Designing a minibinder against a Methylomonas DUF6985 protein

The target is a DUF6985 domain-containing protein from an unclassified Methylomonas.

Target sequence: MLEINQIRVDDDVLSSVINETFLSDSKKIDIFIEAERFDNIDAEVSRFLDAVNYFISHKEGIEKLVIDKAFEYYCDNVLTKKLLYEQVFEITIDPLSLAEEVGRLIRLVKIYIDLETDCPSNMGLSFDCYWDPEHGLGIKLRNLNECEIGGRYCFSIKSHE

Starting binder sequence: MTKEEVREKFLEMVDDPNTTLSALASFMREYMAKGFITDEDWEEFLDRLDREDLEALAKRDNR

Folding the sequences together gives this model.
Amino acid sequence: MLEINQIRVDDDVLSSVINETFLSDSKKIDIFIEAERFDNIDAEVSRFLDAVNYFISHKEGIEKLVIDKAFEYYCDNVLTKKLLYEQVFEITIDPLSLAEEVGRLIRLVKIYIDLETDCPSNMGLSFDCYWDPEHGLGIKLRNLNECEIGGRYCFSIKSHE
Amino acid sequence: MTKEEVREKFLEMVDDPNTTLSALASFMREYMAKGFITDEDWEEFLDRLDREDLEALAKRDNR
């Protein structure tokens, strides 16, 4: 679990790094976590801790949701435009036999937390992905049953610029 | 070229019956590498090109 002394406070941003497995069976990775500051540092730090500890505590449920949504996105949006992705990025795009195979095509890099809400499950997940090395994949999580998917920066606090 | 001019050129190329898939992809790759294609433009470009459009473009490549 993340502790308060592991949170870095800058003028505009709260940040931390956690070391966790995600979609991987073998190895913990560093996951960078950021939140834009807006008002009251004490409330912001508390919400930041709650959100990070929500992620850690619900990791398996989040992984399942991510796999389901990324597989759906791959089938509906990537495979249907295979010719474009292959030519633009000079890669090979193949069908997947099992939904969990999509987990090998994405890697969680960063989490964005919305400090304006009291909802600890409200976060953006930013992934590198095989089929779009320039734009990546973003999943905005509302809870374990609801999310949105798009480009990596659609759901970060910095994508509002 | 500006980012707006790049976007306009993409749309122009898509409407041109002589545009090949390889030419369009080379254009997109070049201007994406230069930072001229926003995330919003990229999503618009993906939405503009369905499977039938891409198959037609690929047919023009004549090998």
């Amino acid at each position: 679990m993340l502790e308060i002394n592991q949170i870095r406070v800058d003028d505009d941003v709260l940040s931390s790094v956690i070391n966790e497995t995600f979609l991987s069976d073998s190895k913990k990775i560093d996951i960078f976590i950021e939140a834009e500051r807006f008002d009251n540092i004490d409330a912001e730090v508390s919400r930041f801790l709650d959100a990070v500890n929500y992620f850690i505590s619900h990791k398996e449920g989040i992984e399942k949701l991510v796999i389901d949504k990324a597989f759906e996105y791959y089938c509906d949006n990537v495979l249907t435009k295979k010719l474009l992705y292959e030519q633009v990025f000079e890669i090979t795009i193949d069908p997947l036999s099992l939904a969990e195979e999509v987990g090998r095509l994405i890697r969680l890099v960063k989490i964005y937390i919305d400090l304006e809400t009291d909802c600890p499950s409200n976060m953006g997940l930013s992934f590198d992905c095989y089929w779009d090395p320039e734009h990546g994949l973003g999943i905005k999580l509302r809870n374990l049953n609801e999310c949105e998917i798009g480009g990596r920066y659609c759901f970060s606090i910095k994508s509002h610029e | 070229m500006t980012k707006e001019e790049v976007r306009e050129k993409f749309l122009e190329m898509v409407d041109d019956p002589n545009t090949t898939l390889s030419a369009l992809a080379s254009f997109m790759r070049e201007y994406m590498a230069k930072g001229f294609i926003t995330d919003e433009d990229w999503e618009e470009f993906l939405d503009r090109l369905d499977r039938e459009d891409l198959e037609a473009l690929a047919k023009r490549d004549n090998r």

Every structure and effect reported here comes from computer modelling of the interface, not from measurement.

1. What does Glu40Pro, in helix 3, do to the starting binder, the first incumbent? Prediction: It is deleterious, and the incumbent stays. Neither glutamate nor proline keeps a contact with the target. Elsewhere, binder Asp39 gains packing against target His135, binder Trp42 trades packing on target Asp132 for Tyr85, and binder Met28 leaves target Leu84. The cost may therefore be indirect.

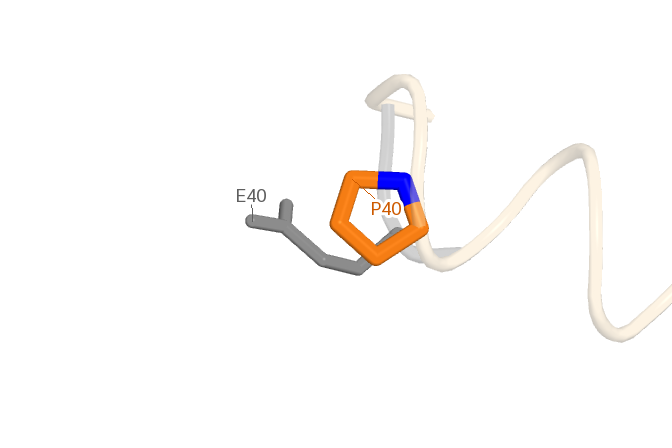
Glu40Pro is shown with the old side chain gray and the new one orange; target residues, blue in close-ups, are too distant to appear here. Here and below, any dashes link polar atoms that lie close in one sampled model; the text follows the consensus of the predictions, so the two can differ.

2. What happens with Leu21Glu, Asp39Asn, Glu43Phe and Ala58Met together? Prediction: They strongly destabilize the complex and are dropped. The variant cannot be placed reliably on the target, so its contacts are unknown. In the incumbent, binder Leu21 rests on target Leu83 and Gln87, and binder Glu43 hydrogen-bonds to the backbone of target Gly151. A charge could spoil the former contact, and a phenylalanine side chain cannot make that bond, but no substitution is isolated.

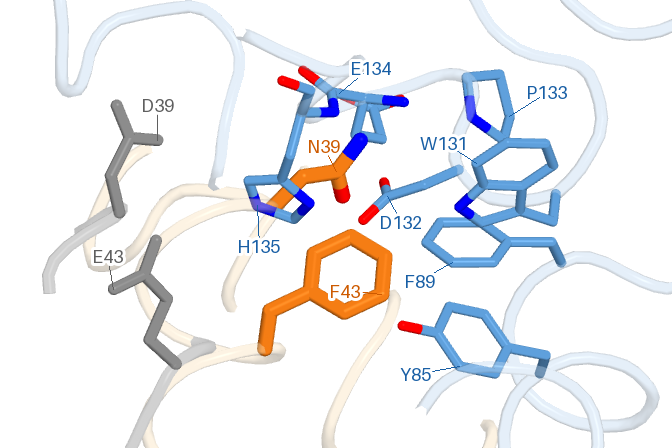
Glu43Phe and Asp39Asn are laid onto the earlier design's pose, near target Tyr85, Phe89, Asp132 and His135.

3. How does Asp39Ser, in helix 3, fare? Prediction: It stabilizes the complex, and this variant becomes the incumbent. Aspartate only grazes target His135 and Tyr153, whereas serine sits against His135 and hydrogen-bonds to the backbone of target Gly151. A small, uncharged side chain may fit here more easily. The backbone of binder Ile37 also bonds to His135, and binder Met32 reaches target Val88. Binder Trp42 gains target Leu84 while losing Asp132 and its hydrogen bond to His135.

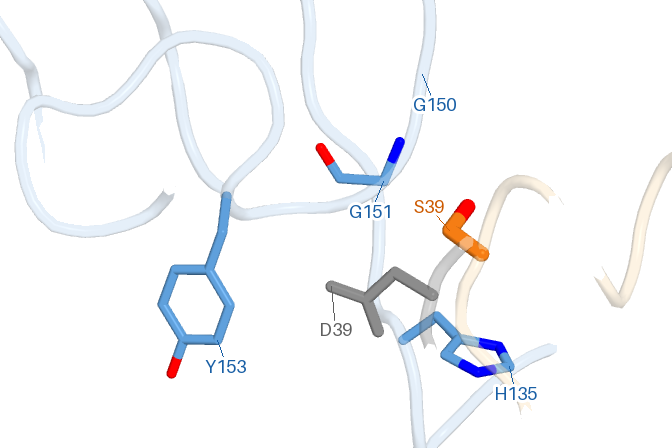
Asp39Ser is shown with target His135, Gly150, Gly151 and Tyr153.

4. What follows from combining Met28Ile, Arg29Lys, Thr38Asp and Leu54Ile? Prediction: The set is beneficial, and all four substitutions pass into the new incumbent. In helix 2, binder Lys29 forms a salt bridge with target Glu90, replacing arginine's packing there and its hydrogen bonds to the backbone of target Gln87 and Val88. Binder Ile28 keeps target Val88 but gives up Leu84, which binder Leu21 now reaches. In helix 4, Ile54 keeps target Lys81 and Leu84 but not Leu83, while binder loop position 38 stays peripheral. Binder Ser39 loses its bond to target Gly151. The charge pair may contribute, but its share cannot be separated.

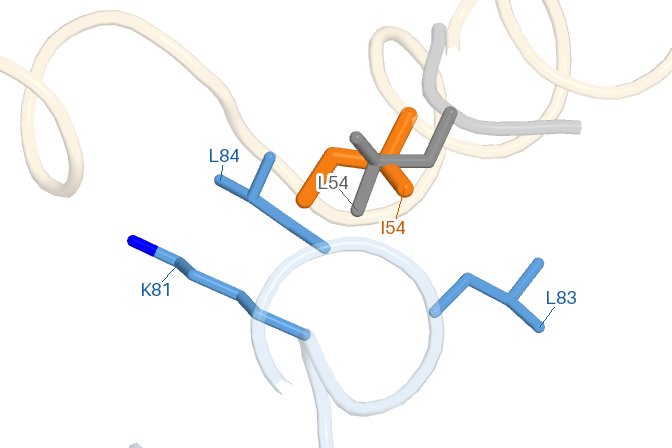
Leu54Ile is shown with target Lys81, Leu83 and Leu84.

5. What does Glu40Pro do in this incumbent? Prediction: It is neutral and is not kept. Position 40 again has no lasting target contact, although binder Ser39 regains its bond to the backbone of target Gly151. Comparison with the first variant suggests that the cost of this proline depends on the surrounding sequence.

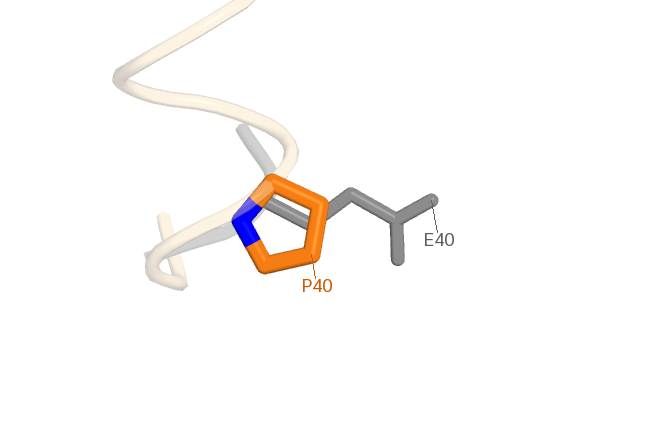
Glu40Pro is shown with no target residue near enough to draw.

6. Does reversing a charge in helix 4 with Arg51Glu matter? Prediction: The complex is about as stable as before, so the incumbent stands. Both side chains lie against target Thr80, and binder Ser39 recovers its bond to target Gly151. Threonine is uncharged, which may explain why either charge is tolerated beside it.

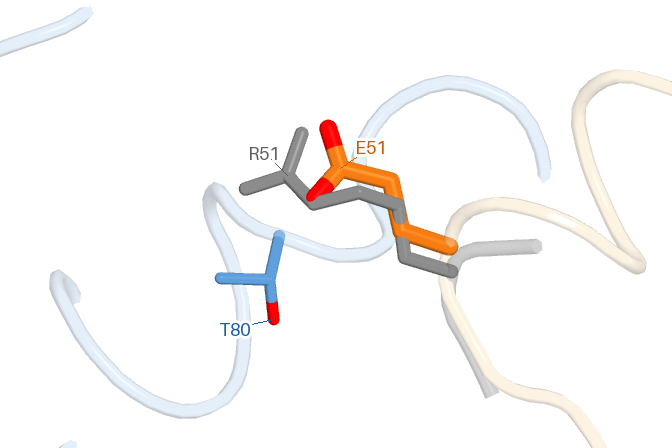
Arg51Glu is shown beside target Thr80.

7. What is the effect of Asn62Gln, near the end of helix 4? Prediction: It is neutral, and Asn62 stays. Neither amide engages the target consistently, so the added length appears to have nothing to act on.

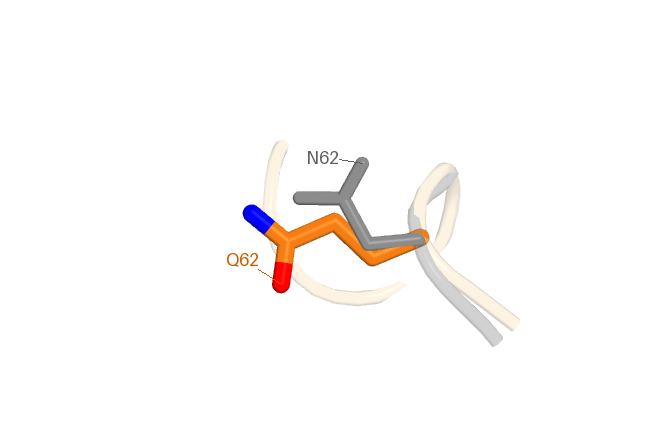
Asn62Gln is shown without any target residue in drawing range.

8. How does the complex respond to Ile54Arg? Prediction: It is strongly destabilized, and the incumbent keeps Ile54. Isoleucine packs against target Lys81 and Leu84. Arginine retains Lys81 and adds a hydrogen bond to the backbone of target Thr80, but loses Leu84. The backbones of binder Leu46 and Leu49 also lose their bonds to Lys81. The new polar contact apparently cannot repay the loss of nonpolar packing and the disturbance around it.

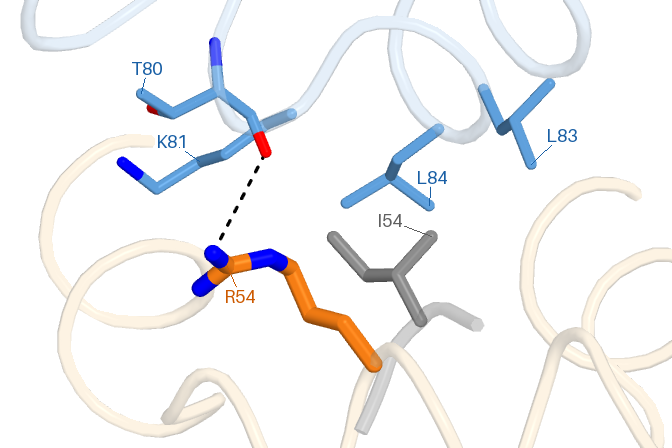
Ile54Arg is shown with target Thr80, Lys81, Leu83 and Leu84.

9. What do Ile28Val, Glu43Met, Leu49Arg and Asp50Asn do together? Prediction: They are strongly deleterious, and none is kept. Binder Val28 still meets target Val88. In the binder loop, Arg49 preserves the backbone bond to target Lys81, and position 50 still only brushes that lysine. Binder Met43 packs against target Tyr73 and Gly150, where glutamate hardly reaches Tyr73. These contacts do not explain the large loss.

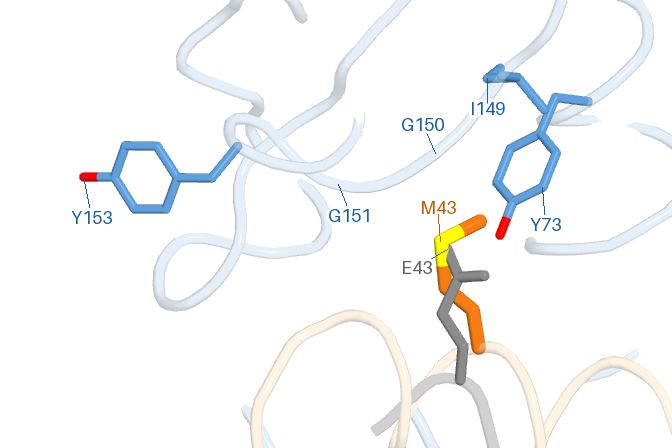
Glu43Met is shown with target Tyr73, Ile149, Gly150, Gly151 and Tyr153.

10. How does a variant with Leu21Ala, Ser39Asn, Leu46His and Ile54Met compare? Prediction: It greatly destabilizes the complex and is set aside. Binder Ala21 keeps target Leu83 but loses Leu84 and Gln87, and binder Met54 exchanges Leu84 for target Thr80. Binder Ala25 and Met32 also part from target Val88 and Phe89, respectively. New hydrogen bonds include binder Asn39 to target His135 and binder His46 to target Tyr85. Thinner hydrophobic packing plausibly outweighs them, though no single substitution can be blamed.

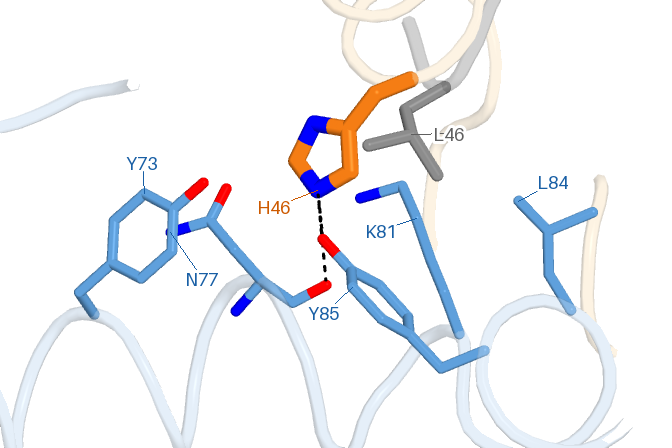
Leu46His is shown with target Tyr73, Asn77, Lys81, Leu84 and Tyr85.

11. What comes of Leu21Gln, Met32Arg, Trp42His and Leu49Asp? Prediction: The combination is highly deleterious, leaving the incumbent in place. No dependable arrangement of the complex emerges. In the incumbent, Trp42 of helix 3 lies against target Leu84, Tyr85, Val88, Phe89 and His135 and hydrogen-bonds to Asp132, while binder Leu21 and Met32 cover parts of the same surface. Making all three polar or charged probably strips much of the cover from this largely hydrophobic patch.

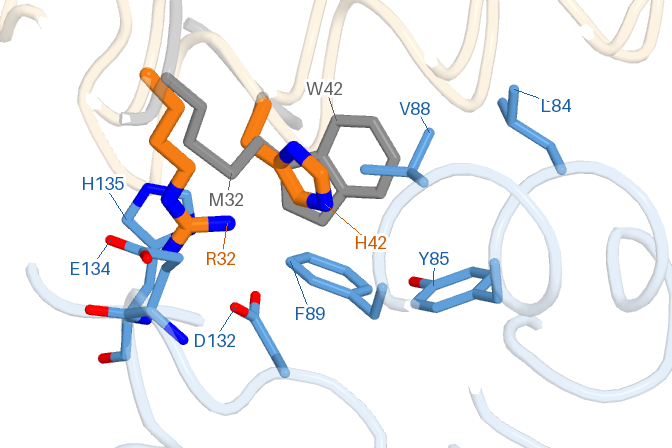
Trp42His and Met32Arg are laid onto the earlier design's pose, with target Leu84, Tyr85, Val88, Phe89, Asp132, Glu134 and His135.

12. Does Glu55Leu, in helix 4, change anything? Prediction: The effect is neutral, and the substitution is not adopted. Glutamate has no persistent target contact, and leucine merely skims target Leu83. It probably buries too little surface to matter.

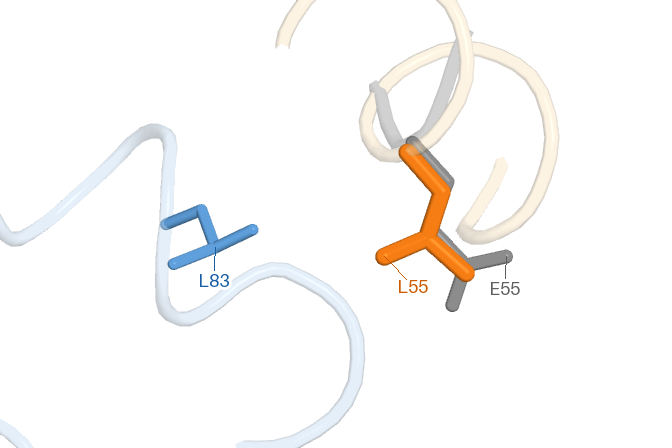
Glu55Leu is shown near target Leu83.

13. What does Met32Pro do in helix 2? Prediction: It strongly destabilizes the complex, so Met32 remains. Methionine spans target Phe89, Glu134 and His135, but proline reaches only Glu134. Binder Lys29 gains contact with target Val88. The lost packing on the two rings is a likely cause, and proline, lacking a backbone amide hydrogen, may also distort the helix.

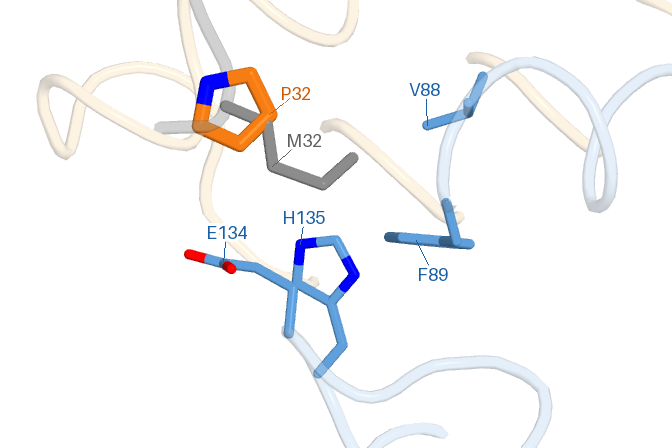
Met32Pro is shown with target Val88, Phe89, Glu134 and His135.

14. How do Ile28His, Met32Val, Asp38Asn and Leu46Gln fare as a set? Prediction: They are severely deleterious and are discarded. The variant's placement is too uncertain to assign contacts. In the incumbent, Ile28 covers target Val88, Met32 reaches target Phe89, and Leu46 lies on target Lys81 and Tyr85. Shortening one of these nonpolar side chains and making the others polar may weaken several parts of the interface at once.

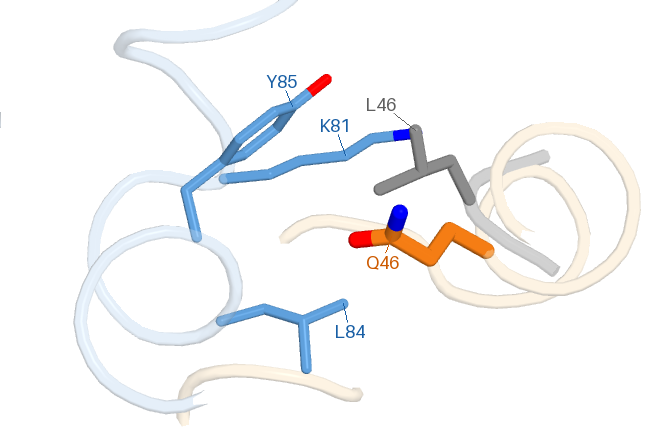
Leu46Gln is laid onto the earlier design's pose, beside target Lys81, Leu84 and Tyr85.

15. What happens with Ile37Asp, in the loop before helix 3? Prediction: It destabilizes the complex, and Ile37 is retained. Isoleucine bonds to target His135 through its backbone. Aspartate also hydrogen-bonds to His135, and binder Lys29 and Met32 gain target Val88, so the contacts offer no clear explanation. One possibility is that isoleucine helps hold the binder's own loop in shape.

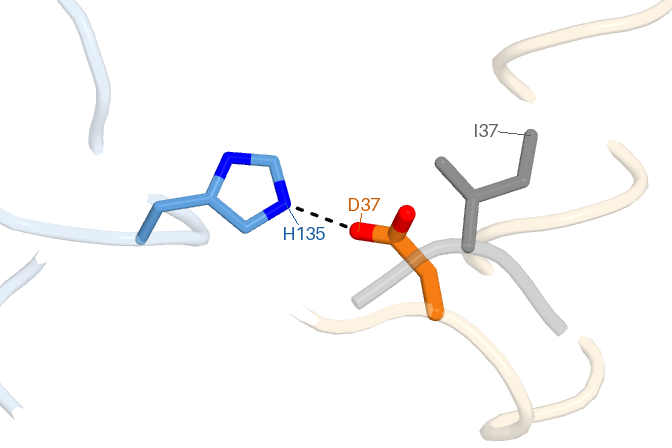
Ile37Asp is shown beside target His135.

16. What is the joint effect of Ile28Tyr, Asp38Ile, Ser39His and Arg51Asn? Prediction: The complex is greatly destabilized, and the incumbent holds. Binder Tyr28 keeps target Val88 and hydrogen-bonds to His135, while binder His39 extends from His135 to target Gly150 and Gly151. Binder positions 38 and 51 keep their contacts, but Met32 loses target His135. The larger rings may crowd that histidine, although the substitutions are not tested separately.

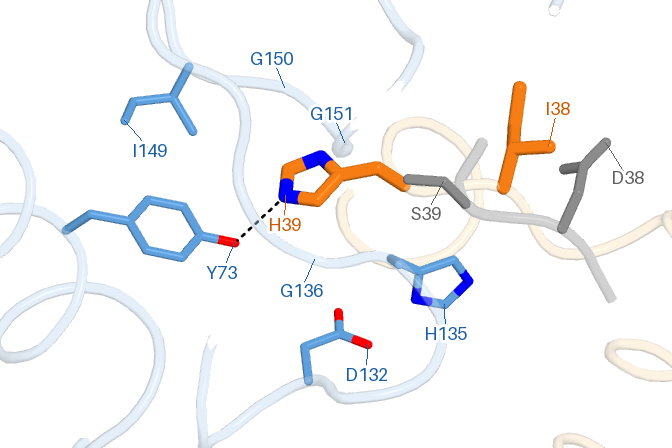
Ser39His and Asp38Ile are shown with target residues including Asp132, His135, Gly150 and Gly151.

17. What results from Ser22Leu, Met32Leu, Ser39Glu and Leu46Val? Prediction: The variant is strongly deleterious and is not carried forward. Binder position 22 still just grazes target Gln87, and Val46 preserves leucine's contacts. Binder Leu32 holds target Phe89 and Glu134 but misses His135, while binder Glu39 keeps His135 and adds packing and a hydrogen bond at target Tyr153. Reduced reach at 32 or the return of a negative charge at 39 could be responsible, but neither is isolated.

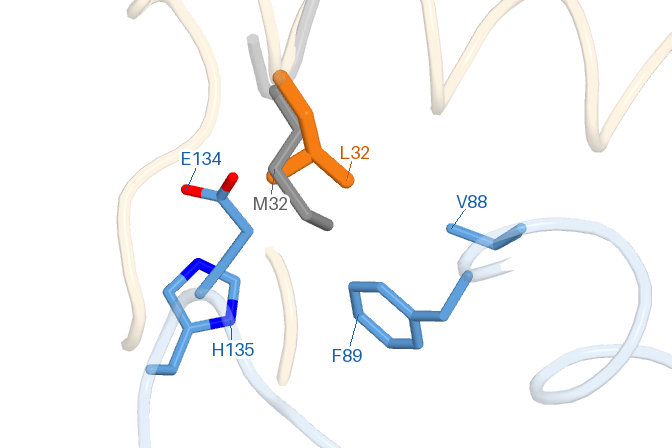
Met32Leu is shown with target Val88, Phe89, Glu134 and His135.

18. How does Leu46Thr, in helix 3, fare alone? Prediction: It is neutral, so the incumbent keeps Leu46. Threonine retains the backbone bond to target Lys81 and the packing on Tyr85, but no longer packs against Lys81. Binder Leu49 loses its bond to that lysine, while binder Asp47 forms a salt bridge with it. These changes may roughly cancel.

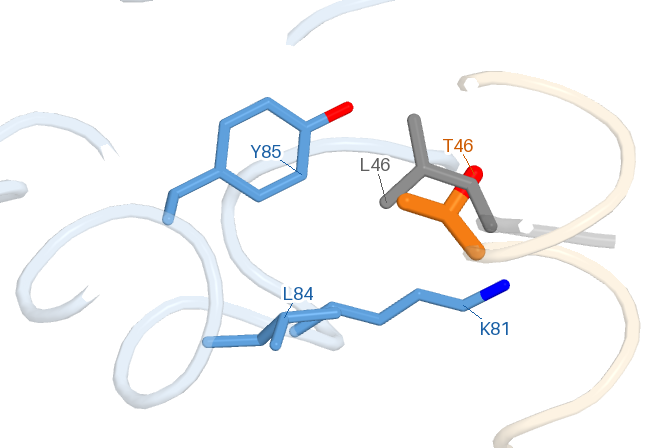
Leu46Thr is shown with target Lys81, Leu84 and Tyr85.

19. What do Lys3Glu, Glu43Gln, Leu49Ala and Ile54Leu do in combination? Prediction: They destabilize the complex, and the incumbent is unchanged. Position 3, in helix 1, has no regular target contact either way. Binder Gln43 gains a hydrogen bond to target Tyr73, and binder Leu54 adds target Leu83. However, binder Ala49 loses the backbone bond to target Lys81, and target Leu84 meets binder Ile28 in place of Leu21. This mixture points to no single cause.

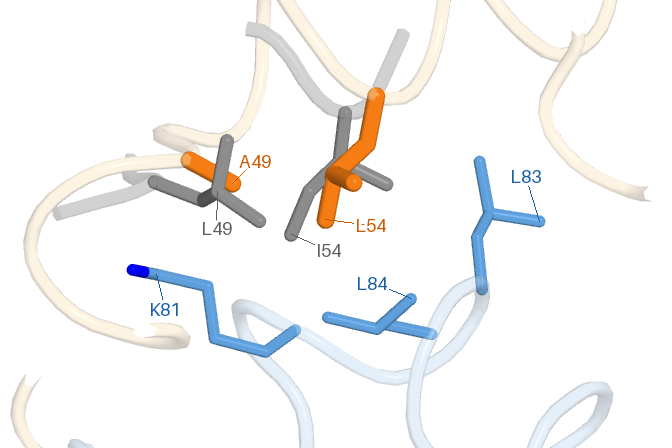
Ile54Leu and Leu49Ala are shown with target Lys81, Leu83 and Leu84.

The best design overall is variant 4, which carries Met28Ile, Arg29Lys, Thr38Asp, Asp39Ser and Leu54Ile. It is predicted to form a more stable complex than the starting binder, and its interface is modelled with confidence.

Final binder sequence: MTKEEVREKFLEMVDDPNTTLSALASFIKEYMAKGFIDSEDWEEFLDRLDREDIEALAKRDNR

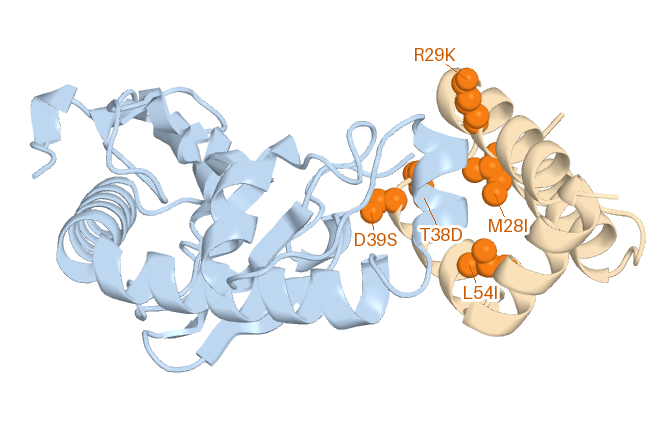
The whole final complex is shown with the target pale blue, the binder pale orange and the side chains that differ from the start as orange spheres.

The predictions favor a binder that covers the target's helical patch of Leu83, Leu84, Tyr85, Val88 and Phe89 with nonpolar side chains. Binder Trp42 supplies a large aromatic ring at the center, with Leu21, Ala25, Ile28, Met32 and Ile54 around it. Single substitutions support keeping methionine at 32, where it reaches target Phe89 and His135, and an aliphatic residue at 54. The case for the others rests on contacts and, except for Ala25, on combined substitutions.

Around that patch, the predictions favor a small, uncharged serine at binder position 39 beside target His135, the only substitution that is beneficial on its own, and isoleucine over aspartate at 37. Binder Lys29 pairs with target Glu90, though its benefit is seen only within a group. The backbones of binder Leu46 and Leu49 hold target Lys81, and threonine is tolerated at 46. The single substitutions at binder positions 51, 55 and 62 make little difference.

The predictions disfavor proline at 32, arginine at 54, and combinations that make the nonpolar face smaller or more polar or put bulkier side chains at 39. Extra hydrogen bonds do not rescue the variants that give up hydrophobic packing at 54.